The surface this nanobody covers lies on a minor tail protein from an unclassified Rogerhendrixvirus, and takes in a helix, the loops on either side and parts of nearby strands. Every structure and outcome here, and so every statement about binding, is computed rather than measured.

Target: MNGAAPAAYQKLPVVVHAVQWQGDNLEVVQQFVGIMTNMDGDASTVRFEPPGAVDDEGEVIWDDGLAHLWVEANLAWLPIELGEWILKDRLGFYPCKDEMFQTTYREADL

Starting nanobody: QVQLQESGGGLVQAGGSLRLSCAASGSISSINLVGWYRQAPGKQREFVAISLADITNYAGSVKGRFTISRDNAKNTVYLQMNSLEPEDTAVYYCNVIIKNTIYWGQGTQVTVSA

A model of the two together, with the target as the first chain:
Amino acid sequence: MNGAAPAAYQKLPVVVHAVQWQGDNLEVVQQFVGIMTNMDGDASTVRFEPPGAVDDEGEVIWDDGLAHLWVEANLAWLPIELGEWILKDRLGFYPCKDEMFQTTYREADL
Amino acid sequence: QVQLQESGGGLVQAGGSLRLSCAASGSISSINLVGWYRQAPGKQREFVAISLADITNYAGSVKGRFTISRDNAKNTVYLQMNSLEPEDTAVYYCNVIIKNTIYWGQGTQVTVSA
């Protein structure tokens, strides 16, 4: 292949794994995102906190009433709304609003 | 509904090995998260190993000694446990997550004697 000149290319299909935050499926979400990092390191590296999560002193960590996901690409905790999806690709975990998920993804059969 | 049945537990002397199996009544594939957990008396259930697609990960206390594997054609997940220690004594559970639902097995007892 000669990459020196403009040409048309088509991106290879990408399969991601995802789970929807439903409010009552904390264990599923935590197994999906938090177990892989927490089990290799310090318990303080939890990547998903439910609404009302408290720190070691018993104080609520976020007062917005939302769950939060650690997103490595952003180096930040992002709020996760009820119904939002958590996606996994080769780079890590990231959120996706339900409307965008429904219009962008379909169930894969692998 | 998927049902999971663990087997392969038992009594073994320290330094020995066991292979646990977890047979699923439905199809599992590389896109389904599968895992092994354990619960010792008086303690909370703790993570042991997981597999999702080409990713495997282990609790620090078992890394290098335990190996998770799966045979998707047989809908079976395995845990090879080598160099067993008395601290590994627990009931071992497998799970699988399918379509936002977690399915747990009934558990199999592993007892490691000094």
């Amino acid at each position: 292949m000669n990459g020196a000149a403009p040409a048309a290319y088509q991106k290879l299909p990408v399969v991601v794994h995802a789970v929807q935050w439903q409010g009552d499926n904390l264990e599923v979400v935590q197994q999906f995102v938090g177990i892989m990092t927490n089990m290799d390191g310090d318990a303080s590296t939890v990547r998903f906190e439910p609404p009302g999560a408290v720190d070691d002193e018993g104080e609520v960590i976020w007062d917005d009433g939302l769950a939060h996901l650690w997103v490595e690409a952003n180096l930040a905790w992002l709020p996760i709304e009820l119904g939002e999806w958590i996606l996994k690709d080769r780079l890590g975990f990231y959120p996706c609003k339900d409307e965008m998920f429904q219009t962008t993804y379909r169930e894969a059969d692998l | 509904q998927v049902q999971l049945q663990e087997s392969g537990g038992g009594l073994v002397q320290a330094g020995g090995s066991l292979r646990l199996s977890c047979a699923a009544s439905g199809s599992i594939s590389s896109i389904n998260l599968v895992g092994w957990y354990r619960q010792a008396p008086g303690k909370q259930r703790e993570f042991v190993a997981i597999s999702l697609a080409d990713i495997t990960n282990y609790a620090g206390s078992v890394k290098g000694r335990f190996t998770i594997s799966r045979d998707n054609a047989k809908n079976t997940v395995y845990l090879q446990m080598n160099s067993l220690e008395p601290e590994d004594t627990a009931v071992y559970y497998c799970n699988v997550i399918i379509k936002n639902t977690i399915y747990w097995g009934q558990g199999t007892q592993v007892t490691v004697s000094a």

Numbering is sequential along each chain, not by an antibody scheme. Substitutions are always in the binder, and each step is compared with the running best. The first running best is the starting design, which has no reliable predicted placement on the target.

## Step 1: CDR3

Asn95→Ser shortens a polar side chain, and Asn100→Ile makes another hydrophobic. Neither old residue has contacts that can be trusted. The pair comes out behind in the prediction and is dropped. The placement stays uncertain, so contacts offer no explanation.

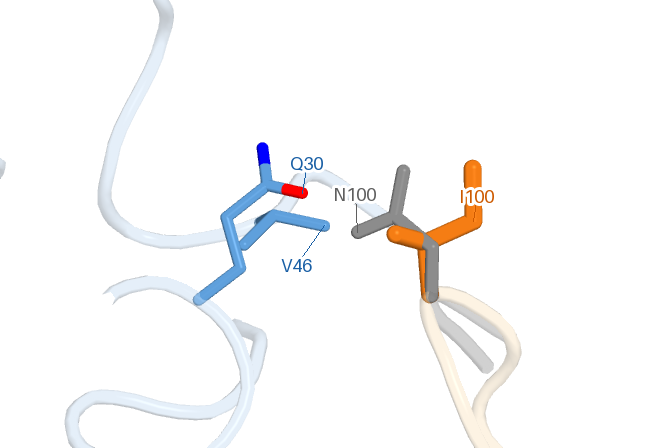
Asn100→Ile near target Gln30 and Val46, with the old binder laid onto the new pose (old side chain gray, new orange, target residues blue). Dashes in these pictures mark polar contacts in a single prediction; the discussion ignores those that don't recur across predictions.

## Step 2: CDR2 and CDR3

Asn57→His adds a ring and Ile102→Lys a positive charge, again at positions with no known partners. Together they are predicted to be harmful, and the starting design stays. No dependable pose emerges to show why.

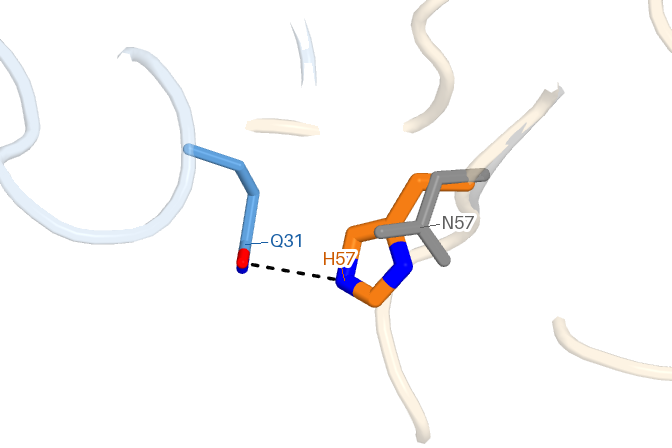
Asn57→His near target Gln31, with the old binder laid onto the new pose.

## Step 3: CDR1 and CDR2

Leu33→Ile in CDR1 comes with Ile50→Thr and Ala53→Asp in CDR2, none of whose old contacts are known. The variant comes out ahead in the prediction and becomes the running best.

A defined pose appears. Ile33 packs against target Gln31, Phe32 and Ile35, while Thr50 hydrogen-bonds to Gln31 and rests against Ile35. Asp53 has no consistent partner. Threonine's hydroxyl and methyl plausibly suit this mixed polar and hydrophobic patch, though no substitution can be credited alone.

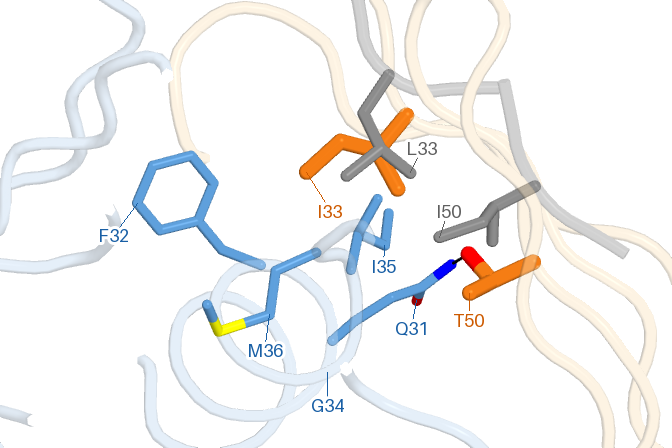
Leu33→Ile and Ile50→Thr with target Gln31, Phe32 and Ile35.

## Step 4: CDR2

Ser51→Asn enlarges a residue that only grazes target Ile35. The prediction puts it far behind, and serine stays. The pose is no longer reliable, perhaps because the larger side chain disturbs the loop between the interface residues Thr50 and Leu52.

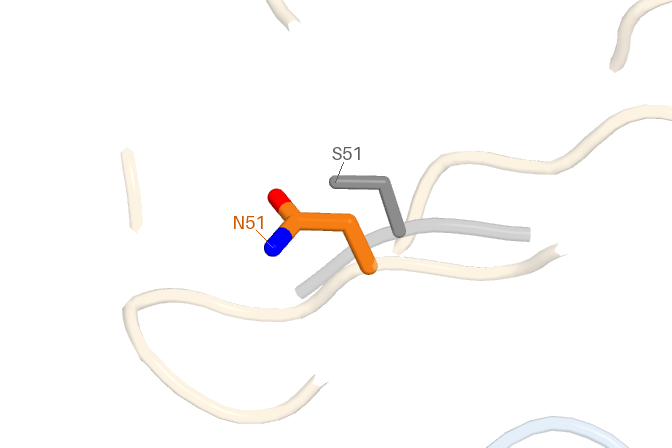
Ser51→Asn, with no target residue close enough to be drawn.

## Step 5: CDR2

Leu52→Lys and Ile55→Met replace two packing residues. Leu52 lies against target His17, Phe32 and Ile35, and Ile55 against Ile35 and Met36. Predicted to be very harmful, the pair is discarded. The binder loses its defined placement. A charge on this largely hydrophobic patch is a likely cause, but methionine may contribute.

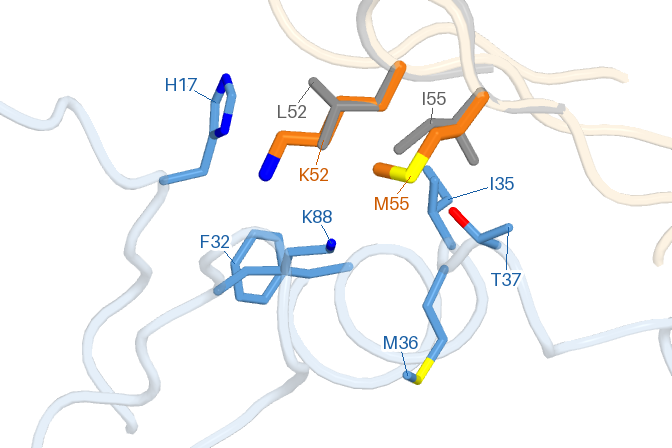
Leu52→Lys and Ile55→Met laid onto the earlier pose, near target His17, Phe32, Ile35 and Met36.

## Step 6: CDR3

Ile97→Glu puts an acid where isoleucine packs against Val28 and Gln31 of the target helix. It falls far behind in the prediction and is not kept. No trustworthy pose remains. Glutamate probably gives up hydrophobic packing and pays to bury its charge.

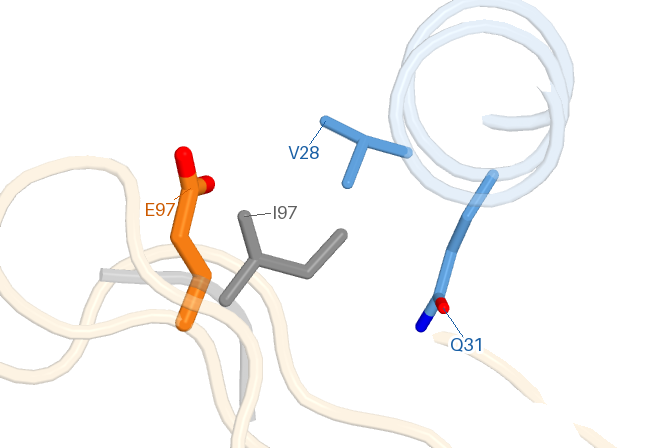
Ile97→Glu laid onto the earlier pose, near target Val28 and Gln31.

## Step 7: CDR3

Ile102→Leu moves the branch point of a side chain that rests on target Glu27 and Val28. This is predicted to be very harmful, so isoleucine stays. The placement becomes uncertain. Since the two residues are equally large and similarly hydrophobic, shape or backbone preference presumably matters.

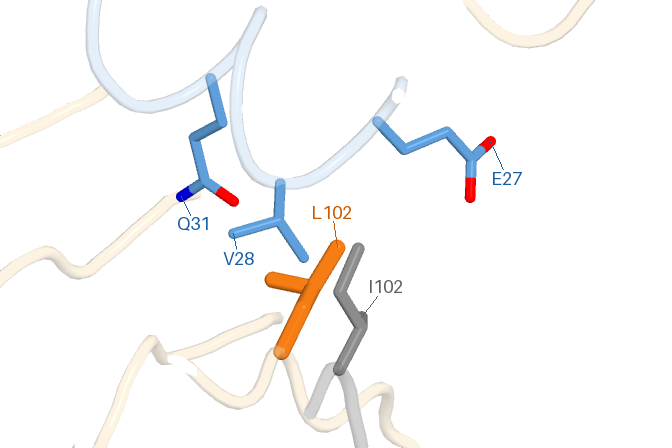
Ile102→Leu with target Glu27, Val28 and Gln31.

## Step 8: CDR2

Asn57→Gly removes a side chain at a position that hydrogen-bonds to the backbone of target Gly34. The prediction puts glycine ahead, and it joins the running best. Gly57 only brushes target Gly34 and Met36, so its contacts do not explain the gain. Extra room or flexibility may help the neighbouring backbone settle against the target.

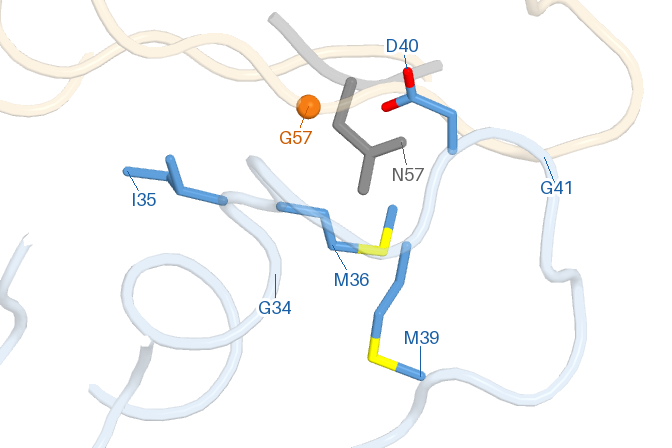
Asn57→Gly with target Gly34, Ile35 and Met36.

## Step 9: CDR1 and CDR2

Asn32→Asp and Ile55→Asp add negative charges. Asn32 has no regular partner, while Ile55 packs against target Ile35. The pair is predicted to be helpful and is carried forward. Asp55 lies against target Lys88 and forms a salt bridge with it, while Asp32 stays unengaged. The charge pairing is the likelier reason, though it is not tested alone.

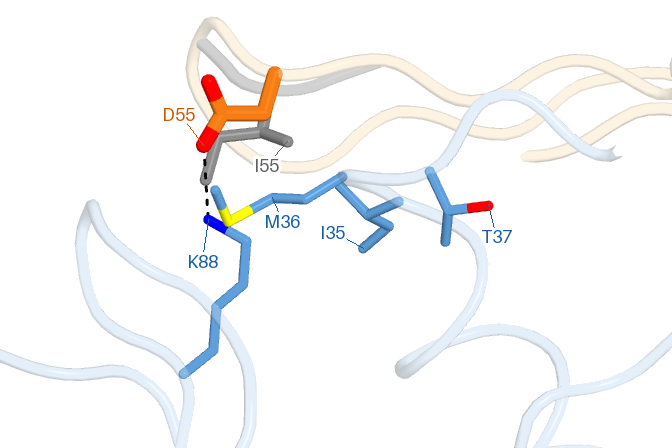
Ile55→Asp with target Ile35 and Lys88.

## Step 10: CDR1 and CDR2

Ile33→Leu and Gly57→Asn restore starting residues. Ile33 packs against target Gln31, Phe32 and Ile35, and Gly57 lightly touches Gly34 and Ile35. The variant comes out far behind in the prediction and is dropped. Its pose is unreliable. This agrees with the preference for glycine in step 8, but leaves leucine's share unknown.

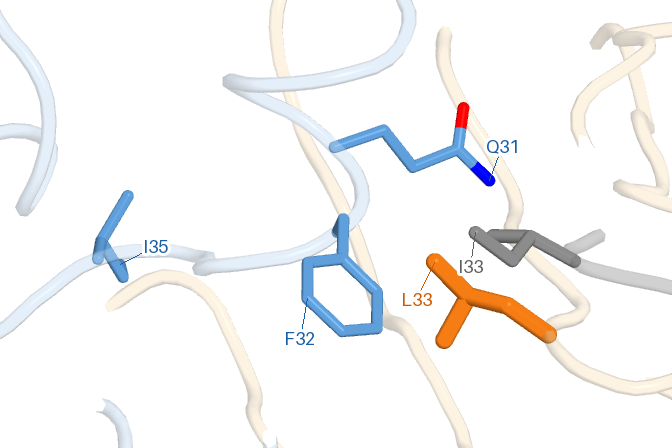
Ile33→Leu with target Gln31, Phe32 and Ile35.

## Step 11: CDR2 and CDR3

Asp55→Asn neutralizes the partner of target Lys88. Asn100→Arg replaces a residue that hydrogen-bonds to target Gln22 and Asn25. The prediction finds the combination very harmful, and the running best stands.

The binder shifts. Asn55 skims target Lys88 and residues 35 to 38, and Arg100 only grazes Trp85. Binder Ile31 gains packing on target Leu110, but Phe47, Leu52 and Ile97 lose theirs on target Ala43, Phe32 and Gln31, respectively. Removing polar anchors from both loops probably lets the binder slide.

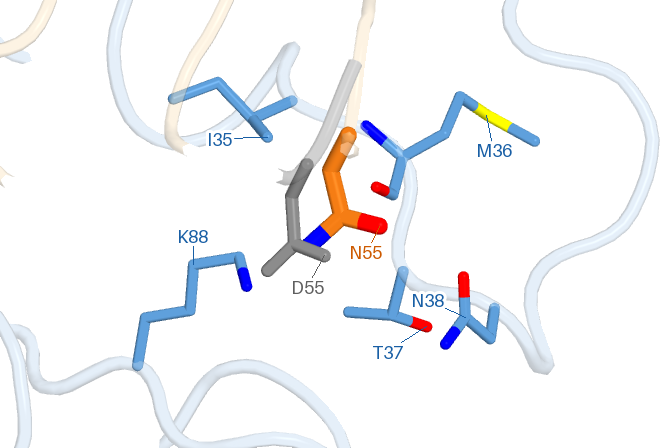
Asp55→Asn with target Ile35, Met36, Thr37, Asn38 and Lys88.

## Step 12: CDR1 and CDR3

Gly35→Ala in CDR1 accompanies Ile97→Val and Lys99→Asn in CDR3. Gly35 just reaches target Gln31, Ile97 packs against Val28 and Gln31, and Lys99 has no lasting contact. The trio lands far behind in the prediction and is discarded. No clear pose survives. Alanine may crowd the helix, or valine may fall short of it.

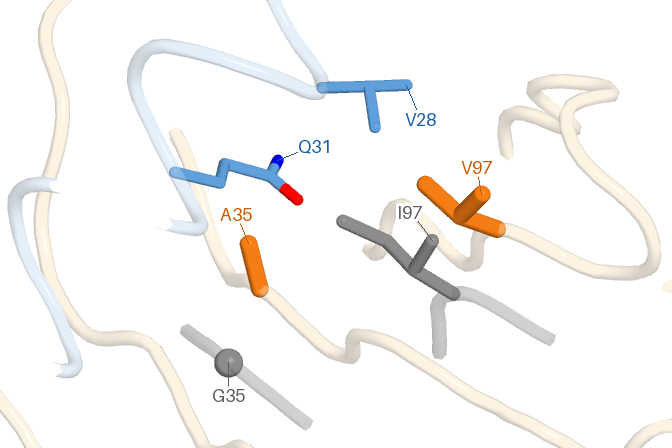
Ile97→Val and Gly35→Ala with target Val28 and Gln31.

## Step 13: CDR1 and CDR3

Ile31→Asn and Thr101→Glu both raise polarity. Ile31 has glancing contact with target His17 and Leu110, and Thr101 has no steady partner. This variant comes out ahead in the prediction and is the new running best.

Asn31 hydrogen-bonds to target His17, and framework Phe47 gains packing on target Ser44. Glu101 remains free. Trading a loose hydrophobic contact for a hydrogen bond may explain the gain, although glutamate could also contribute.

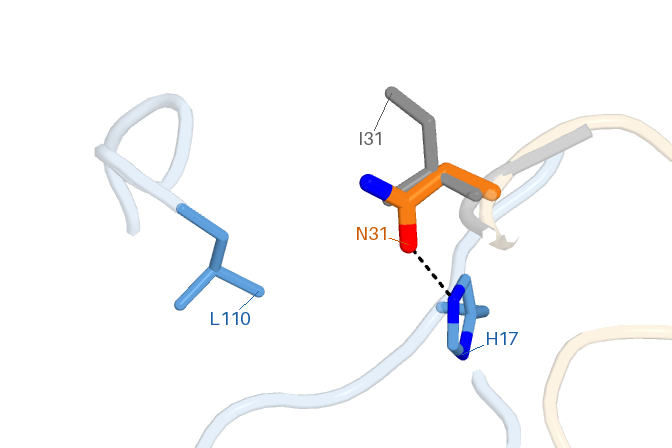
Ile31→Asn with target His17 and Leu110.

## Step 14: CDR2 and CDR3

Asp55→Glu lengthens the acid paired with target Lys88. Ile102→Phe enlarges a residue now only lightly touching target Glu27, Val28 and Gln31. Together they are predicted to be very harmful and are not kept.

Glu55 retains the salt bridge without the packing, and Phe102 packs against Glu27 and Val28. However, binder Phe47 loses target Ser44, and Tyr58 and Gly60 lose backbone hydrogen bonds to target Ala43 and Asp42. Either larger residue could be levering the binder off that loop.

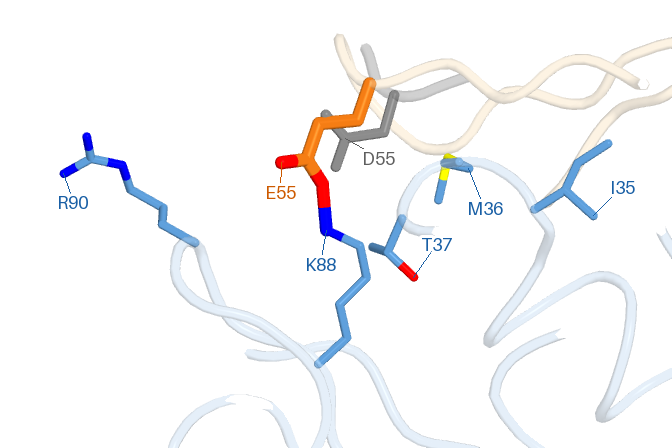
Asp55→Glu with target Thr37, Lys88 and Arg90.

## Step 15: CDR2

Asp55→Tyr replaces the salt bridge partner of target Lys88 with an aromatic ring. The prediction places it far behind, so aspartate stays. Tyr55 packs against target Ile35, Thr37, Lys88 and Arg90, but binder Asn31 loses its bond to target His17, and Phe47 leaves Ala43 and Ser44. Broader local packing apparently cannot repay the lost charge pair and the disruption elsewhere.

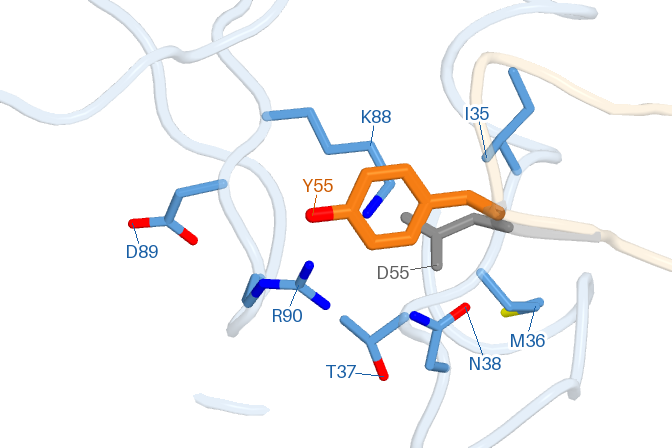
Asp55→Tyr with target Ile35, Thr37, Lys88 and Arg90.

## Step 16: CDR2 and CDR3

Thr56→Asn alters a residue whose backbone hydrogen-bonds to that of target Met36. Ile97→Phe adds bulk against target Val28 and Gln31. The pair is predicted to be very harmful and is dropped. The placement is again uncertain. The ring may not fit against the helix, or asparagine may unsettle the backbone pairing.

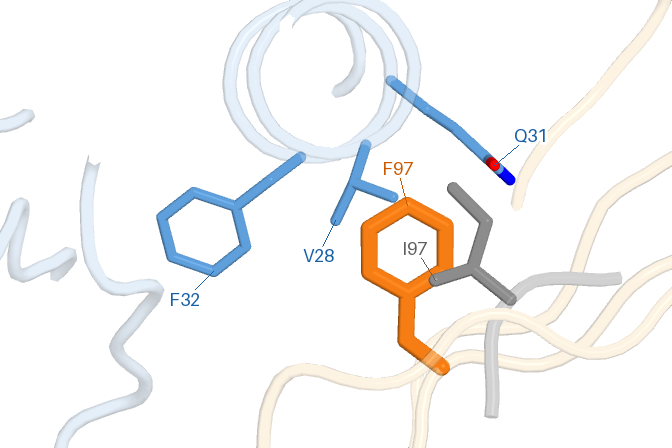
Ile97→Phe with target Val28, Gln31 and Phe32.

## Step 17: CDR2

Asp55→Thr removes the charge facing target Lys88. Tyr58→Ser shrinks a residue bonded backbone to backbone with target Ala43. The variant comes out behind in the prediction, leaving the running best unchanged. Thr55 packs against target Ile35, and Ser58 only brushes Ala43. Both the salt bridge and the backbone bond are gone, and either loss could be responsible.

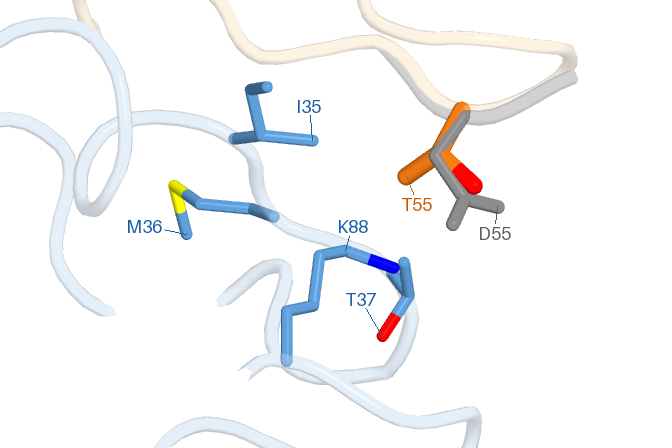
Asp55→Thr with target Ile35 and Lys88.

## Step 18: CDR2

Asp55→Leu makes the partner of target Lys88 hydrophobic, and Tyr58→Phe removes a hydroxyl from the residue paired with target Ala43. The prediction rates the pair harmful, and it is set aside. Phe58 keeps the backbone bond, but Leu55 packs against target Ile35 instead of Lys88, and binder Asn31 loses its bond to target His17. These lost polar contacts are the likely cost.

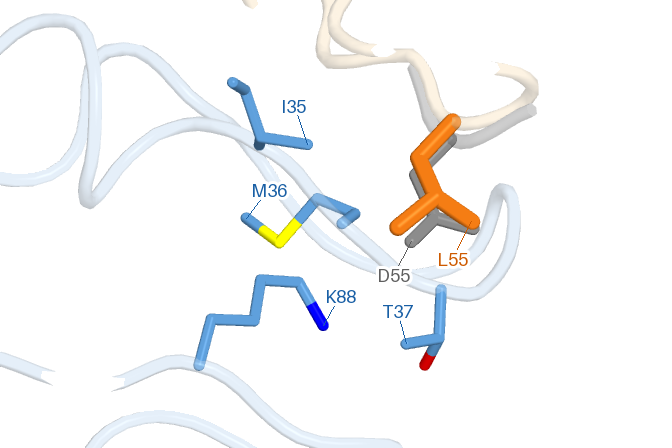
Asp55→Leu with target Ile35 and Lys88.

## What the predictions favor

The overall best is the design from step 13, which comes out far ahead of the start and has a confidently predicted interface. It carries Ile31→Asn, Asn32→Asp, Leu33→Ile, Ile50→Thr, Ala53→Asp, Ile55→Asp, Asn57→Gly and Thr101→Glu.

Final nanobody: QVQLQESGGGLVQAGGSLRLSCAASGSISSNDIVGWYRQAPGKQREFVATSLDDDTGYAGSVKGRFTISRDNAKNTVYLQMNSLEPEDTAVYYCNVIIKNEIYWGQGTQVTVSA

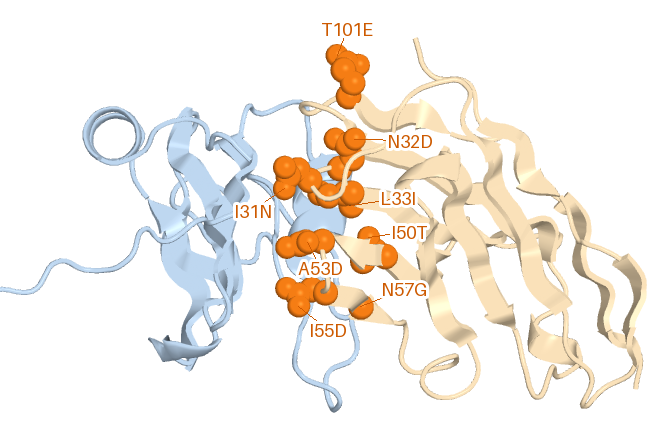
The final complex, with the target pale blue, the binder pale orange and side chains that differ from the start as orange spheres.

The predictions favor aliphatic packing on and around the target helix, with binder Ile33 and Leu52 against Phe32 and Ile35, and Ile97 against Val28. Target Gln31 takes hydrogen bonds from binder Tyr37, Thr50, Asn95 and the backbone of Val34.

Around this core they favor short polar side chains: Asp55 for target Lys88, Asn31 for His17, and Asn100 for Gln22 and Asn25. Binder Thr56, Tyr58 and Gly60 hold the target's following loop through backbone hydrogen bonds, with glycine preferred at 57. The framework helps too, with Phe47 on target Ala43 and Ser44, Lys63 bonded to the backbone of Met39 and Gly41, and Arg45 paired with Glu27.

They disfavor charge in the hydrophobic core, extra bulk at binder 51 or 55, and even a conservative swap of Ile102 for leucine. A new local contact is unlikely to help if it pulls the binder away from the rest of this surface.